# Antibody substitutions against the toxin RelE2

Target, the bacterial toxin RelE2: MPIVWLPAAVQDIIHIRTYISDNDPVSARNVAQRIDQSVSNLAKMPNMGRPGRLLGTRELVVSGTPYLAVYRVQNSRVEILRVLHGRQPFPDNDTI

Starting antibody Fv: VH: QVQLQQSGAELVRAGSSVKMSCKASGYTFTDSFMNWVKQRPGQGLEWIGYIFPIIGFTSYNEKFKGKTTLTVDRSSSTAYMQLRSLTSEDAAVYFCARGIVVGNYPPHGRLDSWGQGTTLTVSS VL: DIQMTQTTSSLSASLGDRVTISCRASQDVSSYLNWYQQKPDGTVKLLIYYASKLQSGVPSRFSGSGSGTDYSLTISNLEHEDIATYFCQQGKSYLVTFGGGTKLEIK

A model of the two together, with the target as the first chain:
Amino acid sequence: MPIVWLPAAVQDIIHIRTYISDNDPVSARNVAQRIDQSVSNLAKMPNMGRPGRLLGTRELVVSGTPYLAVYRVQNSRVEILRVLHGRQPFPDNDTI
Amino acid sequence: QVQLQQSGAELVRAGSSVKMSCKASGYTFTDSFMNWVKQRPGQGLEWIGYIFPIIGFTSYNEKFKGKTTLTVDRSSSTAYMQLRSLTSEDAAVYFCARGIVVGNYPPHGRLDSWGQGTTLTVSS
Amino acid sequence: DIQMTQTTSSLSASLGDRVTISCRASQDVSSYLNWYQQKPDGTVKLLIYYASKLQSGVPSRFSGSGSGTDYSLTISNLEHEDIATYFCQQGKSYLVTFGGGTKLEIK
Repeated sequence: MPIVWLPAAVQDIIHIRTYISDNDPVSARNVAQRIDQSVSNLAKMPNMGRPGRLLGTRELVVSGTPYLAVYRVQNSRVEILRVLHGRQPFPDNDTI
Repeated sequence: QVQLQQSGAELVRAGSSVKMSCKASGYTFTDSFMNWVKQRPGQGLEWIGYIFPIIGFTSYNEKFKGKTTLTVDRSSSTAYMQLRSLTSEDAAVYFCARGIVVGNYPPHGRLDSWGQGTTLTVSS
Repeated sequence: DIQMTQTTSSLSASLGDRVTISCRASQDVSSYLNWYQQKPDGTVKLLIYYASKLQSGVPSRFSGSGSGTDYSLTISNLEHEDIATYFCQQGKSYLVTFGGGTKLEIK
């Protein structure tokens, strides 16, 4: 099942990488690798995340990081909506 | 100004592998997608796949999954495409192209800057 | 998969002419439709994105129109530098697909 990064998720990734790189470049590389690995697994196992807090979404904890991927399975693809820190306030459906 | 400078023409024996490069400048390499496109002589354009350089995530056209490997070197702002088990069907010009996020659909869908192309010739 | 069709494979016109190149998608692409120019030397440039928006640095004699499954590229006041092959491309699907191209020659 193809994986599609929506614009907000792309911006989340850029922000995460920039923030960590300013403080700990080694951890930034590790977090990037874990995001890639966790999200790539959704291609074969689209339902492995838990039912999300937002209607129609699922949440995948990025193993070994404080981040989670908010996604949905729609139109025969996995759409990555956001990548959020686990303590961030959740956006409503209109901000996706 | 955005520039994508591709490596030179390749002549490679059938059955072997080749790795070509695309060096990016004039923008933040990690903030955009890098796509690869194949053009056989006298034919149209065929999308191979993309890499999202900030995390190394790749997406492939199913036709090319067993044929191609996309990688990046972030420190040199360079994208790479490796083709393996070369046949005469792989002889083509290969382009790299920067993909920009457009709306709520795939962020690689607008190819706003293209490399000059790398010609691959496959010998028996 | 979304198939893109350019039924005219080659087209001949005179300097100063107005030329229209057609492109049809196998399903609705919701104006996520781009046009590219490939010069004879192989150089490729984006001309039009989102069906009708002009890419920066592209002359205003290029324009795009259409919606749904049917799209057009128009070149008004044809110039010698417009000798090229023109490709449409849909950006609706994750699987990017191109039209077969329309080669423009100036007689």

Residues are numbered sequentially along each chain. Every structure and binding effect described here came from computation, not experiment.

The site combined the target's N-terminal strand, including Trp5, with helical residues such as Val10, Ile13, Ile14, Arg17 and Ala32. Largely hydrophobic heavy-chain residues covered it, while light-chain Tyr94 met target Pro2.

## 1. Heavy-chain F57S and R110F

This variant ranked worse than the start. Heavy-chain Phe57 had packed against target Ile3, Trp5 and Ser40, while Arg110 made no stable contact. Removing the ring may have mattered, but no reliable pose emerged to show it.

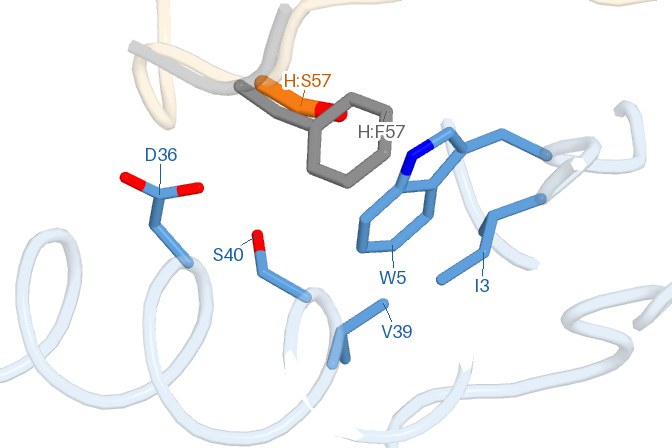
Heavy-chain F57S overlaid on the earlier pose near target Ile3, Trp5 and Ser40, with old side chains gray, new ones orange and target residues blue. Throughout, dashed lines are the polar contacts of just the one model drawn; the description keeps to bonds found in a majority of the models.

## 2. Heavy-chain F57S, G103D and N104E

These substitutions were predicted to be deleterious. Besides removing Phe57, they put acids into CDR-H3 positions that had grazed nonpolar target Pro7. Charge may have been unwelcome there, though the pose was uncertain.

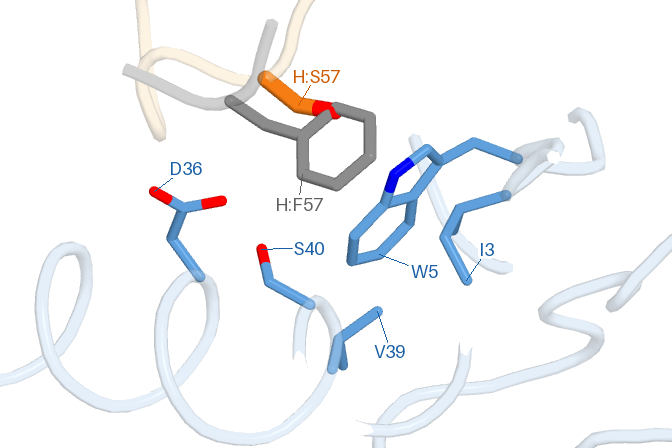
Heavy-chain F57S near target Ile3, Trp5 and Ser40.

## 3. Heavy-chain Y50R and I54L

The pair gave a large predicted loss. Heavy-chain Tyr50 had brushed target Ile3 and Trp5; Ile54 had packed against Ile13, Ile14 and Arg17, hydrogen-bonding to the last through backbone. Added charge or altered branching could have been responsible, but the variant could not be placed reliably.

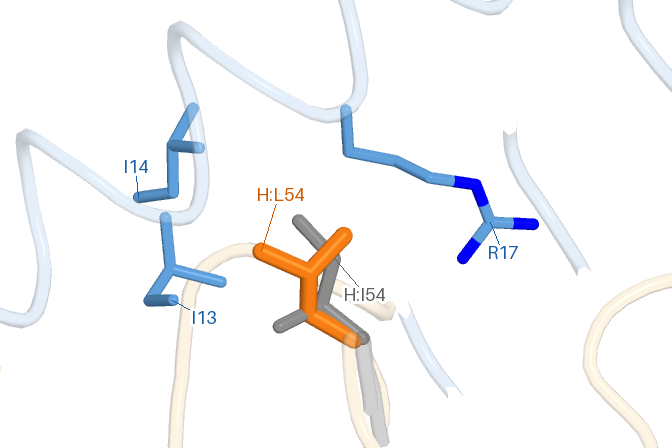
Heavy-chain I54L overlaid on the earlier pose beside target Ile13, Ile14 and Arg17.

## 4. Heavy-chain T30Q and L111S

This variant ranked better and became the running best. Heavy-chain Gln30 lightly touched target Arg17, where the shorter threonine had made no lasting contact. Position 111 had no stable contact before or after. The extra reach may have helped, but neither substitution was tested alone.

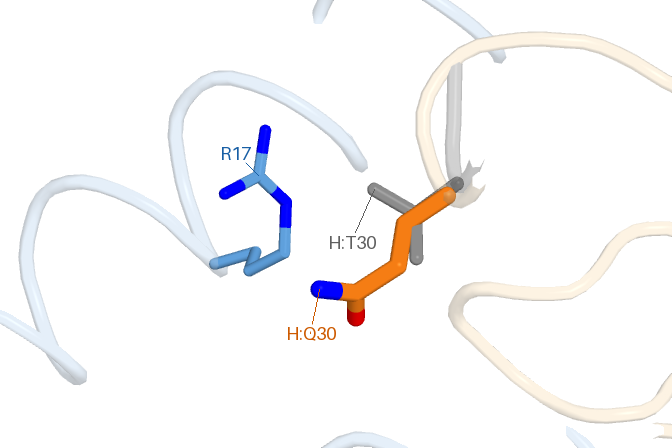
Heavy-chain T30Q beside target Arg17.

## 5. Heavy-chain I55L, V102K and P106V

The combination was predicted to bind much worse. Heavy-chain Ile55 had packed against target Trp5, Ile13 and Ala32, and Pro106 against Val4; Val102 lacked a stable partner. Without a dependable pose, the cause remained open.

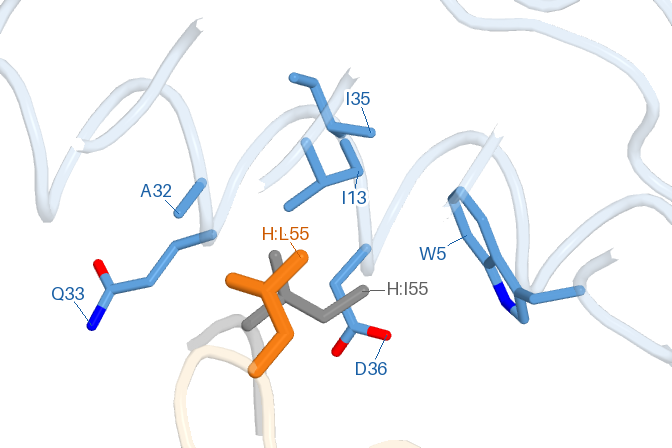
Heavy-chain I55L near target Trp5, Ile13 and Ala32.

## 6. Heavy-chain D31V, I55L and P107R

A large predicted loss followed, with no trustworthy pose. Heavy-chain Asp31 had rested against target Ile14, and Pro107 against Trp5 and Val10. Arginine plausibly suited that nonpolar surface poorly, although the other substitutions could have contributed.

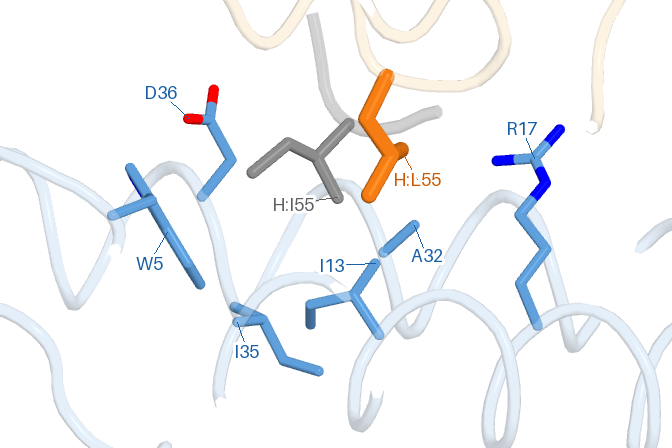
Heavy-chain I55L near target Trp5, Ile13 and Ala32.

## 7. Heavy-chain Q30E and P107I

This pair ranked far worse and left the pose unresolved. Glutamate might have complemented target Arg17, and isoleucine kept heavy-chain position 107 hydrophobic. One inference was that proline's shape or rigidity mattered beside target Trp5 and Val10.

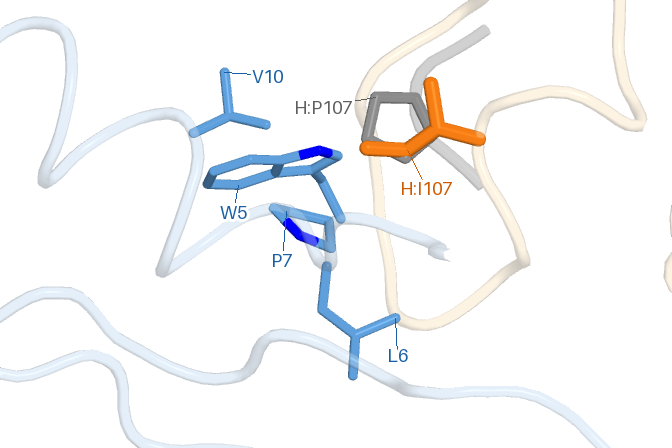
Heavy-chain P107I near target Trp5, Pro7 and Val10.

## 8. Heavy-chain F52Y and I55L, light-chain Y94R

The variant was predicted to bind far worse. Heavy-chain Phe52 had packed against target Val10 and Ile13, and light-chain Tyr94 against Pro2 and Val4. A hydroxyl and a charge may have suited these nonpolar partners badly, but no convincing pose confirmed this.

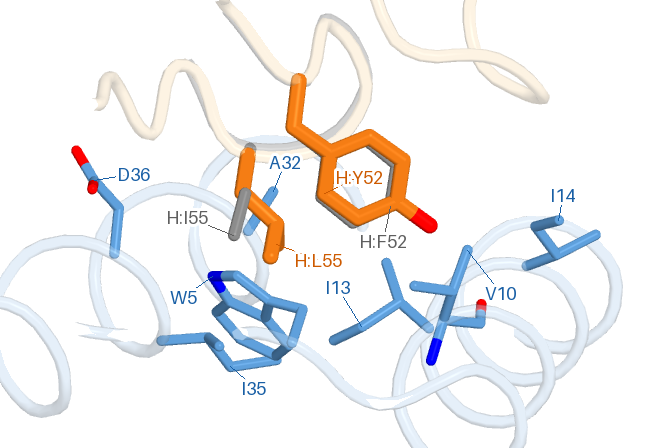
Heavy-chain I55L and F52Y overlaid on the earlier pose near target Trp5, Val10 and Ile13.

## 9. Heavy-chain I55L, G99A and R110F

These substitutions brought a large predicted gain and became part of the running best. Heavy-chain Leu55 kept isoleucine's contacts with target Trp5, Ile13 and Ala32 and added Ile35 and Asp36. Positions 99 and 110 still made no stable contact, but may have shaped CDR-H3. Light-chain Tyr94 lost target Pro2, and heavy-chain Arg74 approached like-charged target Arg29.

Leucine, branching farther from the backbone, apparently fitted this patch more fully. Yet I55L had also appeared in three losing variants, so any benefit depended on its companions.

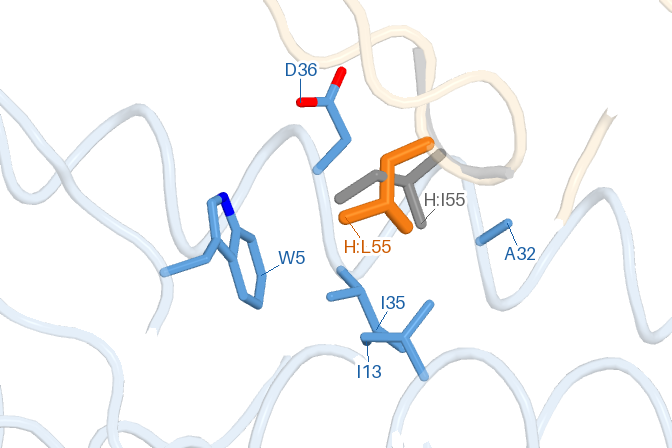
Heavy-chain I55L among target Trp5, Ile13, Ala32, Ile35 and Asp36.

## 10. Heavy-chain F57S, light-chain Q55E

The pair was predicted to be neutral and was not kept. Heavy-chain Ser57 only grazed target Trp5 and Asp36, giving up phenylalanine's packing on Ile3 and Trp5, while heavy-chain Val101 gained target Gln11. Neither light-chain residue at 55 engaged the target. The ring seemed dispensable in this background.

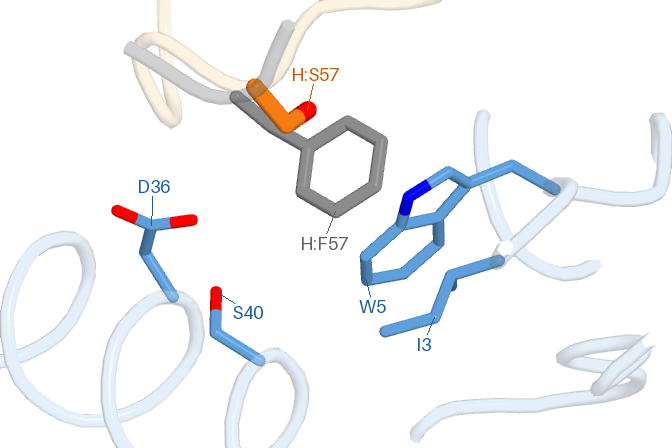
Heavy-chain F57S near target Ile3, Trp5 and Asp36.

## 11. Heavy-chain D31G and L55I

This variant ranked far worse. Heavy-chain Asp31 had formed a salt bridge with target Arg17 and packed against Ile14; glycine merely brushed Ile14. Restored Ile55 kept target Trp5 and Ala32 but lost Ile13, Ile35 and Asp36. Heavy-chain Gln30 and Val101 also lost target Arg17 and Val10, respectively. Both charge pairing and packing probably contributed.

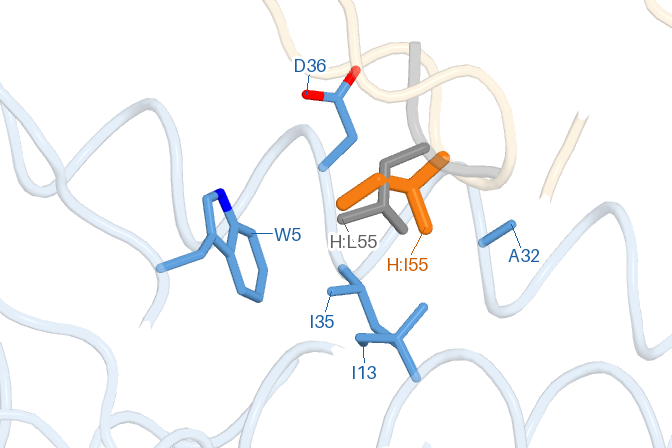
Heavy-chain L55I among target Trp5, Ile13, Ala32, Ile35 and Asp36.

## 12. Heavy-chain D31S, F57V and S59Y

The set was predicted to be strongly deleterious. Heavy-chain Ser31 kept target Ile14 but lost the salt bridge. Val57 only skimmed target Trp5 and Asp36, while Tyr59 traded serine's faint Ile3 contact for packing on Val4. Heavy-chain Gln30 lost target Arg17, and Leu55 lost Asp36. The missing salt bridge, shared with variant 11, was a plausible cause.

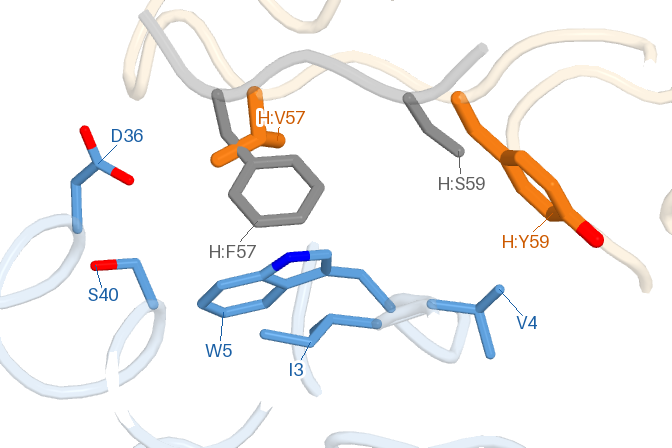
Heavy-chain F57V and S59Y near target Ile3, Val4 and Trp5.

## 13. Heavy-chain F57S, V102K and P106V

This variant was predicted to bind better and became the running best. As in variant 10, heavy-chain Ser57 grazed target Trp5 and Asp36, and Val101 gained Gln11. Heavy-chain Pro107 lost target Trp5. Positions 102 and 106 had no stable contacts before or after, so contacts did not explain the gain. All three substitutions had appeared in losing variants, suggesting that background mattered.

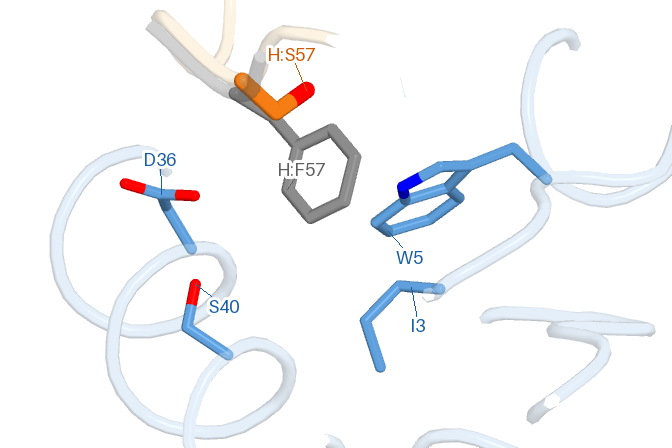
Heavy-chain F57S near target Ile3, Trp5 and Asp36.

## 14. Heavy-chain F33V, S57N and V101S

The result was a large predicted loss, without a credible pose. Heavy-chain Phe33 had packed against target Val10, Val101 against Pro7, Val10 and Gln11, and Ser57 only lightly against Trp5 and Asp36. Reduced hydrophobic cover around Val10 was a likely explanation.

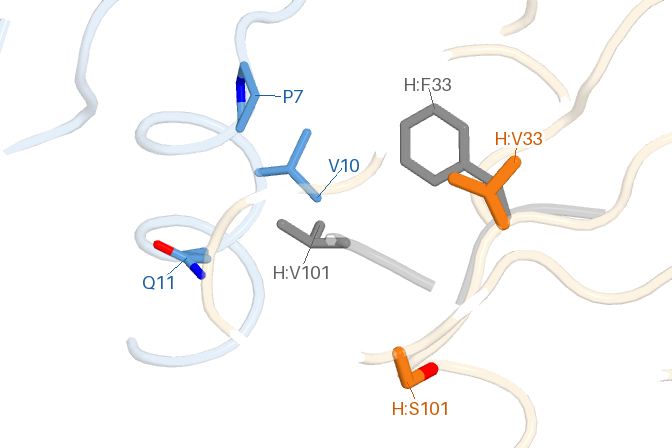
Heavy-chain V101S and F33V overlaid on the earlier pose near target Pro7, Val10 and Gln11.

## 15. Heavy-chain F33I and L55D, light-chain Y94H

This variant ranked much worse and could not be placed with confidence. It replaced the rings meeting target Val10 and Val4, and put an acid where heavy-chain Leu55 had met hydrophobic residues and target Asp36. Burial of that charge, or repulsion, may have been costly.

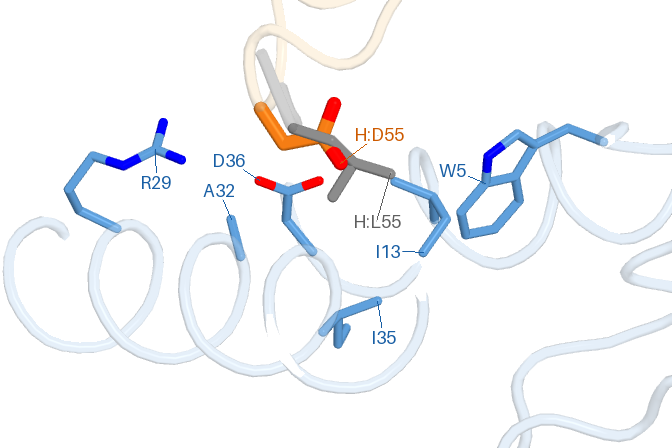
Heavy-chain L55D overlaid on the earlier pose near target Trp5, Ile13, Ile35 and Asp36.

## What the predictions favored

Variant 13 was the overall best, ranking far better than the start with a confidently modelled interface. It carried heavy-chain T30Q, I55L, F57S, G99A, V102K, P106V, R110F and L111S.

Final sequence: VH: QVQLQQSGAELVRAGSSVKMSCKASGYTFQDSFMNWVKQRPGQGLEWIGYIFPILGSTSYNEKFKGKTTLTVDRSSSTAYMQLRSLTSEDAAVYFCARAIVKGNYVPHGFSDSWGQGTTLTVSS VL: DIQMTQTTSSLSASLGDRVTISCRASQDVSSYLNWYQQKPDGTVKLLIYYASKLQSGVPSRFSGSGSGTDYSLTISNLEHEDIATYFCQQGKSYLVTFGGGTKLEIK

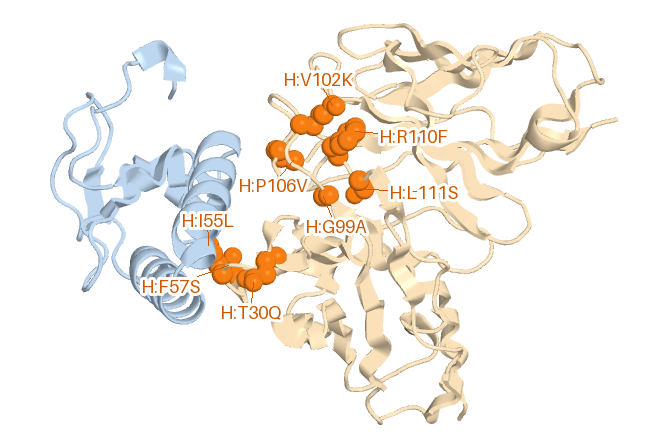
The final complex, with the target pale blue, the binder pale orange and substituted side chains as orange spheres.

The predictions favored hydrophobic cover of the target's helices: heavy-chain Phe33, Phe52, Val101 and Pro107 around Val10, Ile54 against Ile13 and Ile14, and Leu55 between Trp5, Ile13, Ala32 and Ile35. At the edges, they favored acidic heavy-chain Asp31 and polar Gln30 beside target Arg17, with light-chain Tyr94 on target Val4. Heavy-chain position 57 could be small in the later designs.

The predictions disfavored variants that put charge on the hydrophobic patch, reduced cover of Val10, or replaced heavy-chain Asp31 or Pro107. Because substitutions always came in groups, these preferences remained inferences.